# Redesigning a minibinder for a Brachionus phosphatase

The target was the low molecular weight phosphotyrosine protein phosphatase from Brachionus.

Target sequence: MTKHSVLFVCLGNICRSPMGEAILHDLATKQGVRDNWLIDSAGTGGHEAGSRIYSGAQRVLKKYGINYEHIARQITPQDFDKFDLILGFDVDNIRNLERIKPKNSKAEIKLVNFFNEKRKNKNIEDPWYPDTNQAFEAVYTDCLEACKTLLNEYK

Starting binder: MRKLSKEERKALRAIMRFAMEQVVDYGIYYERNPSEGNPAAIFALKMAEFYLELYKAVKEIDKSS

This is the structural model for those sequences.
């Protein structure tokens, strides 16, 4: 029986949010607590639905020993009942999530970097449009720090 | 159609992302305000069409490289 449920959400669900999902999955597995967690990701837009994780994001995940797959999908109102914690990467994600959230949902919406003490509440910039290894590495670094804190706080 | 430079591809992706942000923004407004949201739904549709035209152009350019 899962104790914690988290959904990572960005615009397209091919770069930032699958990276957050993959990193948390990997850390939870290595700490022996994976079975306590429901972990998924989605996009505020539906334009990439059906796509696999973007090659730039996969390259960085594989560099750090993470083998992970995810099929992009658009967030639904039902996600706000399924997940207790919904994490956006930038303030635009948060704004859209608050507007989509059903009236009676108790899901908490926070930035990923709410949990990263080094970059508290800073945006994790979309790496897709610069499309550089450095941009994807920056996403990885922020997500790793945030996910470590998340696992510590949600035991 | 010529091959886009690295900077031109980056700029085009930024424009595509902006278009999709508008689709999401105005789509949400329409869903929350359906009796008031017809112009928002039209704008969201136009931005989705714009996104698709840019996507097609990128595919044609990449085939030419």
């Amino acid at each position: 029986m899962t104790k914690h449920s988290v959904l990572f959400v960005c615009l397209g669900n091919i770069c930032r949010s699958p990276m957050g999902e993959a990193i948390l999955h990997d850390l939870a597995t290595k700490q022996g607590v994976r079975d306590n967690w429901l972990i998924d990701s989605a996009g505020t837009g539906g334009h990439e639905a059906g796509s696999r994780i973007y090659s730039g994001a996969q390259r960085v995940l594989k560099k750090y020993g993470i083998n992970y797959e995810h099929i992009a999908r658009q967030i639904t109102p039902q996600d706000f009942d399924k997940f207790d914690l919904i994490l956006g990467f930038d303030v635009d994600n948060i704004r859209n999530l608050e507007r989509i959230k059903p009236k009676n949902s108790k899901a908490e919406i926070k930035l990923v970097n709410f949990f990263n003490e080094k970059r508290k509440n800073k945006n994790i910039e979309d790496p897709w449009y610069p499309d550089t290894n450095q941009a994807f590495e920056a996403v990885y670094t922020d997500c790793l720090e945030a996910c470590k804190t998340l696992l510590n706080e949600y035991k | 159609m010529r091959k886009l430079s690295k900077e031109e591809r980056k700029a085009l992706r930024a424009i595509m992302r902006f278009a999709m942000e508008q689709v999401v923004d105005y789509g949400i407004y329409y869903e929350r305000n359906p009796s008031e949201g017809n112009p928002a739904a039209i704008f969201a549709l136009k931005m989705a069409e714009f996104y698709l035209e840019l996507y097609k152009a990128v595919k044609e350019i990449d085939k030419s490289s």

All structures and outcomes here were computed, and none was checked by experiment.

Trial 1. R32F replaced an arginine on the binder's first helix that sat near another positive charge, target R99. The score was about level with that of the starting design, which remained the reference. The phenylalanine packed against target I100, and binder Y55 took over from Y51 against target H47, with no net benefit.

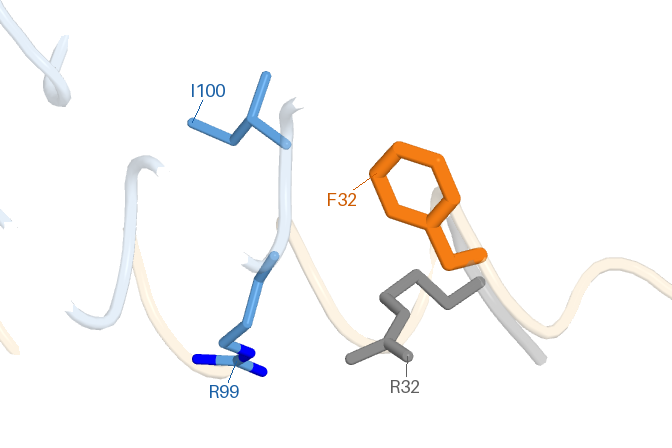
R32F beside target R99 and I100, with the old side chain in gray, the new one in orange and target residues in blue. The close-ups each come from a single predicted structure, whose polar contacts are dashed; the discussion ignores those that don't recur across predictions.

Trial 2. M16L/V24N changed two hydrophobic residues on the first helix: M16 rested on target W128, and V24 on target T44 and N96. Predicted affinity fell sharply, and no reliable binding pose emerged. A shorter side chain at 16 or a polar one at 24 could have spoiled the packing, but this trial could not separate them.

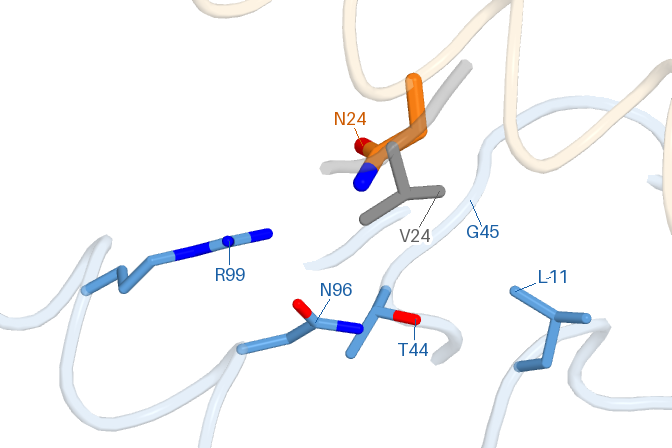
V24N with target L11, T44, G45, N96 and R99.

Trial 3. S64A altered a serine at the end of the second helix that had no consistent contact with the target. Predicted affinity held steady. The alanine made no lasting contact either, so the target was probably indifferent to this position.

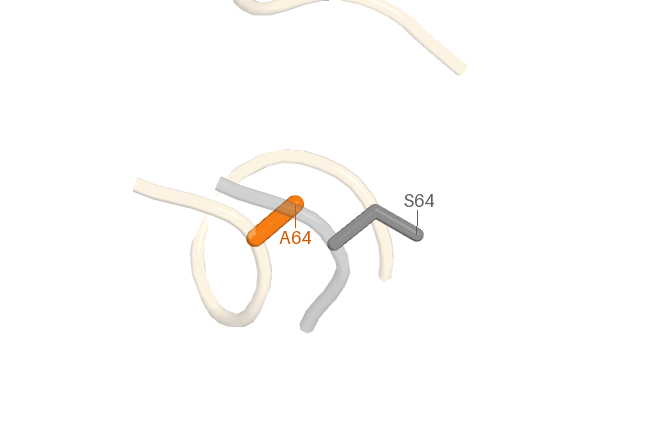
S64A, with no target residue near enough to draw.

Trial 4. R13L/I28E changed both ends of the binding helix. Binder R13 hydrogen-bonded to target Y54 and the backbone of W128, packed against W128 and Y129, and formed a salt bridge with D131. Binder I28 lay against target N96, R99 and I100. The variant was far inferior by the score and could not be placed with confidence. Leucine cannot supply arginine's polar bonds, and glutamate put a charge at a packing site, so either may have contributed.

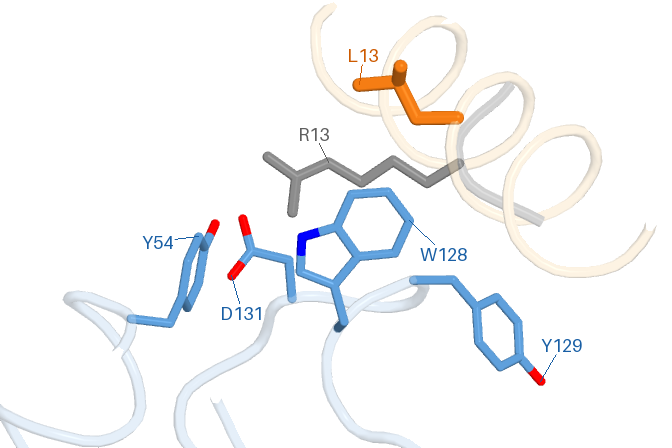
R13L, laid onto the reference pose, with target Y54, W128, Y129 and D131.

Trial 5. Y51Q replaced a tyrosine on the second helix that leaned on target H47. Predicted affinity dropped steeply, and the pose became uncertain. That contact had vanished harmlessly in trial 1, so its loss is an incomplete explanation. The ring may also have supported the binder's own fold.

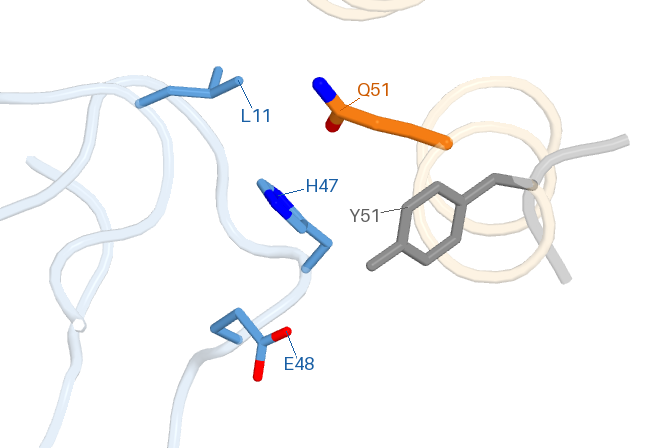
Y51Q near target L11, H47 and E48.

Trial 6. R13Q/M16F swapped the arginine bonded to target Y54, W128 and D131, along with the methionine on target W128. The result was inferior by the score, with no dependable pose. Glutamine can form hydrogen bonds but lacks arginine's reach and charge, while a rigid phenylalanine may have fitted less easily than methionine. Their separate effects were unknown.

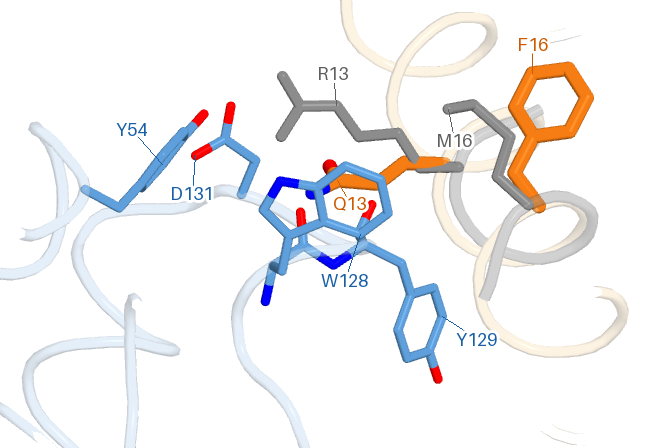
R13Q/M16F, laid onto the reference pose, with target Y54, W128, Y129 and D131.

Trial 7. R13M/I28L put methionine in place of the same arginine, and leucine in place of the isoleucine touching target N96, R99 and I100. Predicted affinity fell, and the binding mode was unresolved. Methionine mimics arginine's greasy stem but not its charged tip, a plausible cause, although the altered branching at 28 could also have mattered.

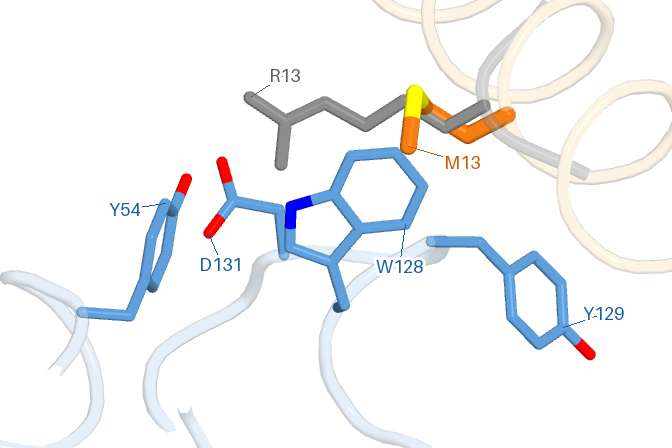
R13M, laid onto the reference pose, with target Y54, W128, Y129 and D131.

Trial 8. R13T/Y51L exchanged the arginine at the target's W128 loop and the tyrosine on target H47. By the score this pair was inferior, and it lacked a trustworthy pose. Threonine was probably too short to span the arginine's partners. The loss was milder than with Y51Q alone, hinting that position 51 tolerated a hydrophobic substitute better than a polar one.

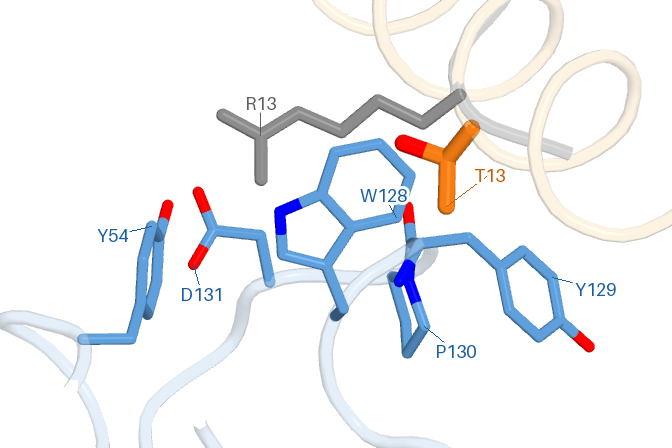
R13T, laid onto the reference pose, with target Y54, W128, Y129, P130 and D131.

Trial 9. R32A trimmed away the positive side chain near target R99. Predicted affinity was essentially unchanged, and the starting design stayed the reference. Alanine made no regular contact. Elsewhere, binder Y55 replaced Y51 on target H47 and hydrogen-bonded to target E48, which also formed a salt bridge with binder K59. Evidently, extra contacts did not guarantee a gain.

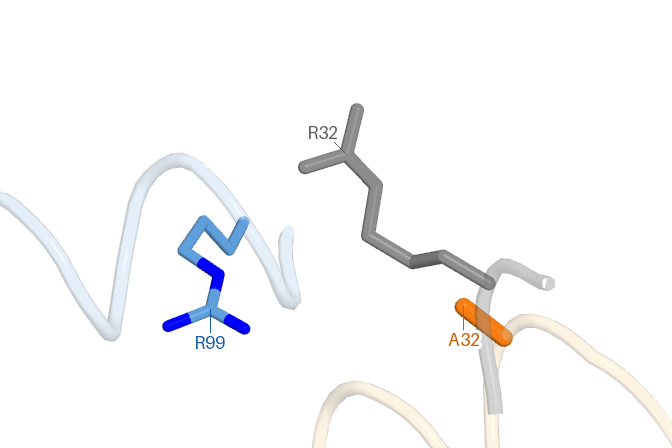
R32A next to target R99.

Trial 10. A14K lengthened a small residue on the first helix that touched target Y129. Predicted affinity rose, and this variant became the reference. The lysine still packed on Y129, and binder R17 now did too. Lysine's long hydrocarbon stem likely covered the aromatic ring better than a methyl group could, while leaving its charge in water.

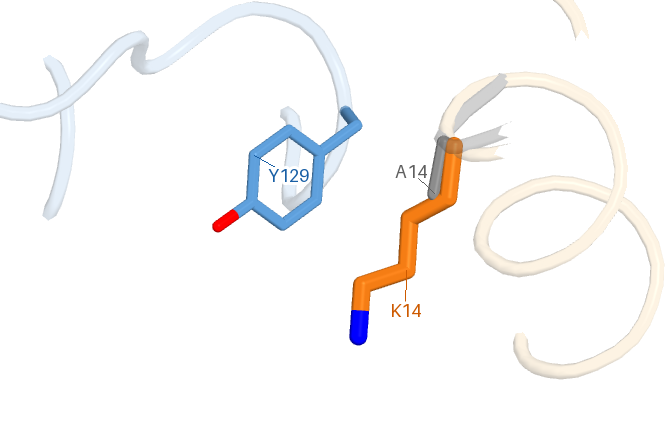
A14K against target Y129.

Trial 11. R13V, made on the new reference, changed only the arginine that linked target Y54, W128, Y129 and D131. The design was far inferior by the score, and no convincing pose remained. This time the damage could be assigned to position 13. Valine offers neither the charge nor the hydrogen bonds, and its branching suits helices poorly.

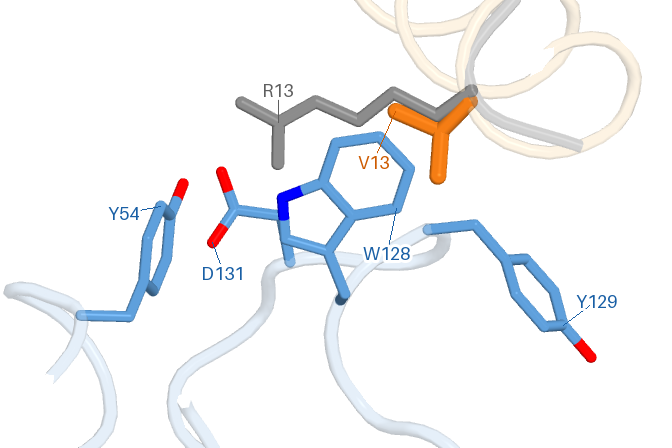
R13V, laid onto the reference pose, with target Y54, W128, Y129 and D131.

Trial 12. R13A cut that arginine, with its salt bridge to target D131 and its hydrogen bonds, back to a methyl group. Predicted affinity fell, though less than with valine, and the pose was again unreliable. Alanine favors helices, which may have softened the loss, but the arginine's interactions themselves appeared to be needed.

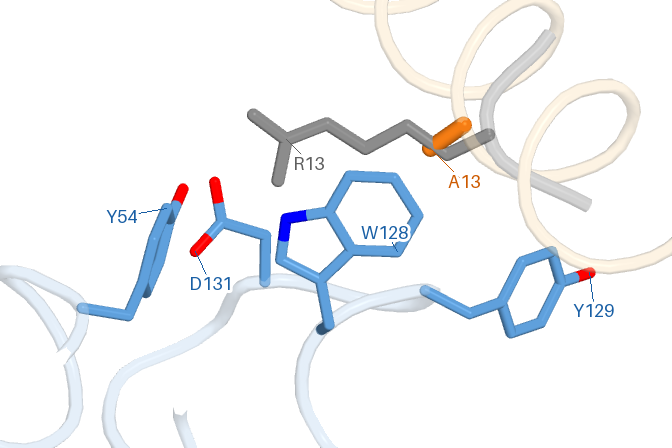
R13A with target Y54, W128, Y129 and D131.

Trial 13. V24N, now alone, replaced the valine that packed against target T44 in the reference. A large fall in predicted affinity followed, with no well-defined pose. Asparagine is similar in size but polar, and burying its amide without suitable partners was probably costly. This mutation could have accounted for trial 2, leaving the effect of M16L unknown.

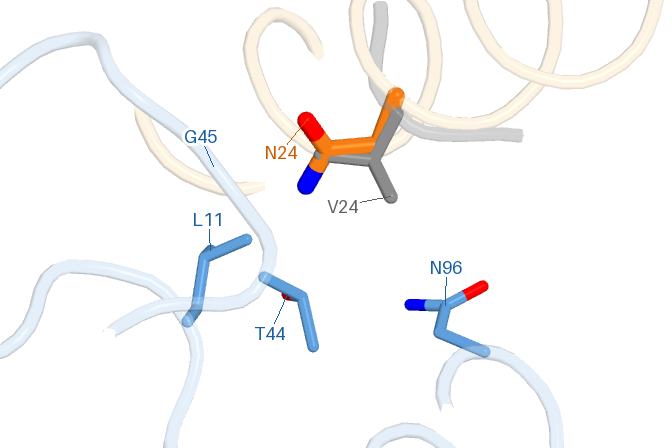
V24N among target L11, T44, G45 and N96.

Trial 14. M20L/R32E changed a methionine packed against target L11 and H47, and an arginine that only grazed target R99. The pair proved far inferior by the score and gave no credible pose. Since position 32 had accepted phenylalanine and alanine, suspicion fell on the branched leucine, which may not have fitted methionine's space. Neither mutation was tested alone, however.

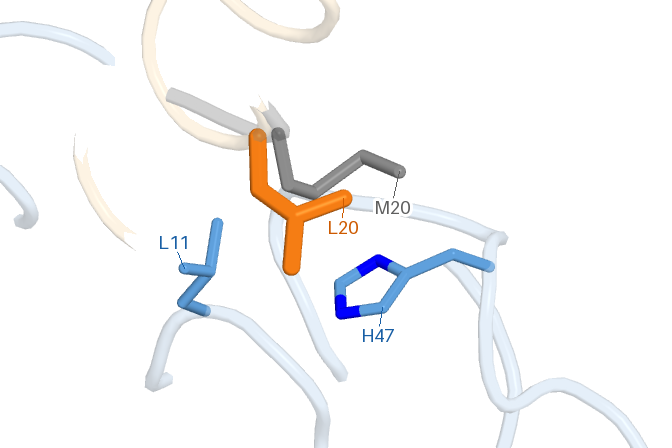
M20L beside target L11 and H47.

Trial 15. D25S replaced an aspartate that formed salt bridges with target R95 and R99 and hydrogen-bonded to R99 through its backbone. Predicted affinity barely moved, so the reference stood. Serine kept the backbone bond and made another hydrogen bond to R99. That may have compensated, or the salt bridges may have been worth little.

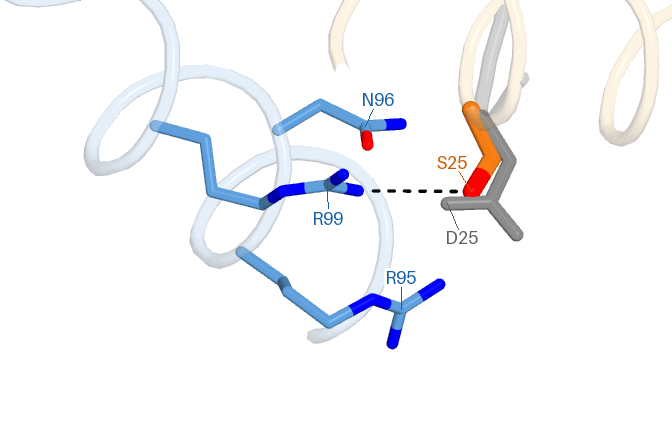
D25S with target R95, N96 and R99.

Trial 16. E21Q removed the charge from a glutamate that sat close to target D92, also negative. The variant was superior by the score and became the reference, carrying A14K with it. Glutamine packed against D92 and hydrogen-bonded to target N96. Binder D25 also bonded to N96, and binder Y55 replaced Y51 on target H47. The amide likely relieved repulsion while adding a hydrogen-bond donor of much the same shape.

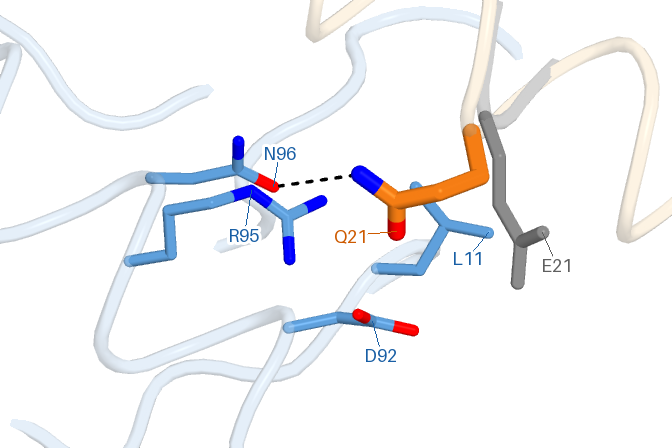
E21Q with target L11, D92, R95 and N96.

Trial 17. D25E/R32N lengthened the aspartate, now paired with target R95 and N96, and replaced the arginine at the fringe of target R99. The score was comparable, and neither mutation was kept. Binder N32 hydrogen-bonded to the R99 backbone, while E25 retained the R95 salt bridge but approached the negative target D92. Binder Q21 and position 25 lost their bonds to N96, and binder Y55 left target H47. Gains and losses may have cancelled.

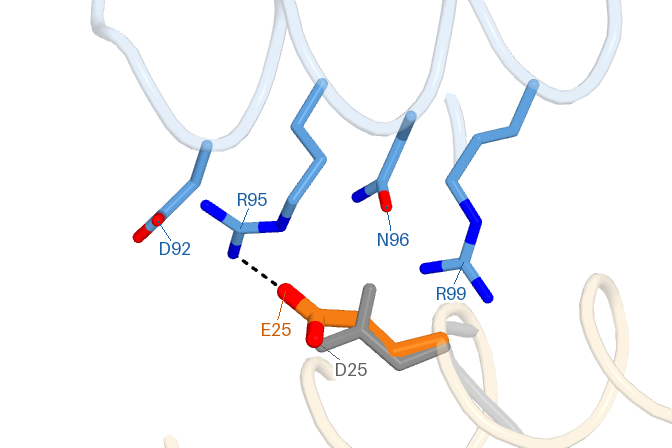
D25E with target D92, R95, N96 and R99.

Trial 18. K10V/R32A replaced a lysine lying on target Y129 and P130, and the arginine that scarcely reached target R99. Predicted affinity rose, and both mutations were kept. Valine packed on Y129 alone, and alanine had no stable contact. R32A had been neutral on the starting design, which suggested that a compact hydrophobic group beside Y129 helped, but K10V was never isolated.

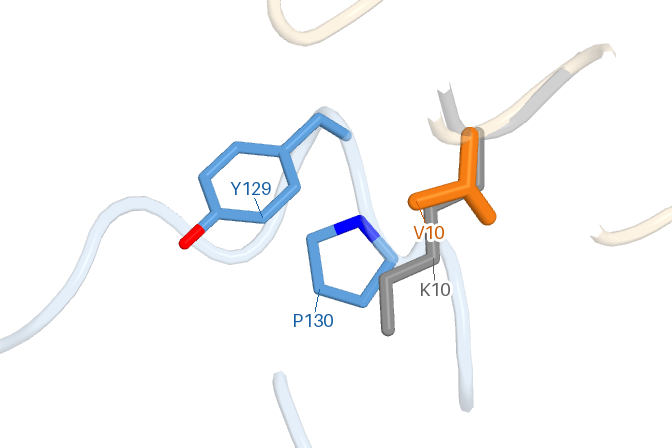
K10V beside target Y129 and P130.

The best design carried K10V/A14K/E21Q/R32A. It was far superior to the start by the score, and its interface was predicted with confidence.

Final binder: MRKLSKEERVALRKIMRFAMQQVVDYGIYYEANPSEGNPAAIFALKMAEFYLELYKAVKEIDKSS

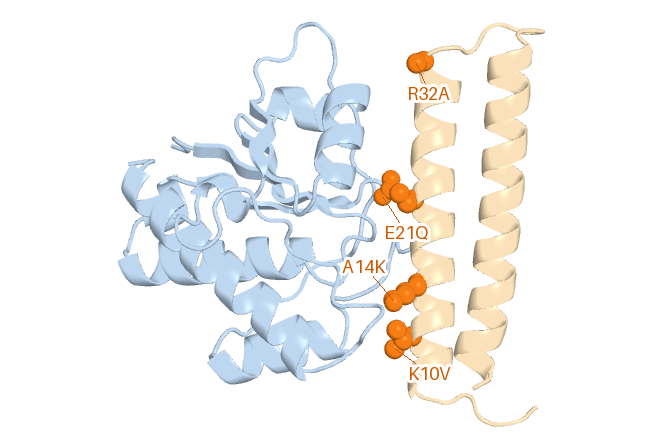
The whole final complex, with the target in pale blue, the binder in pale orange and side chains that differ from the start as orange spheres.

For this target, the predictions favored a helix anchored by binder R13, whose length, charge and hydrogen bonds suited target Y54, W128, Y129 and D131. Every variant lacking it fared worse. They also favored nonpolar surface against target Y129, from K14's stem and probably V10, a neutral amide at binder 21 beside target D92 and N96, and a small hydrophobic residue at binder 24 against target T44.

Binder M16 on target W128, M20 on L11 and H47, and I28 on N96, R99 and I100 looked worth keeping, though each was changed only in combination. Binder R17 formed salt bridges with target D90 and D126 in the final model but went untested. Binder positions 25 and 64 tolerated the changes tried, and 32 accepted several side chains. The predictions argued against replacing R13, putting a polar amide at 24 or 51, or leaving a negative charge at 21 facing target D92.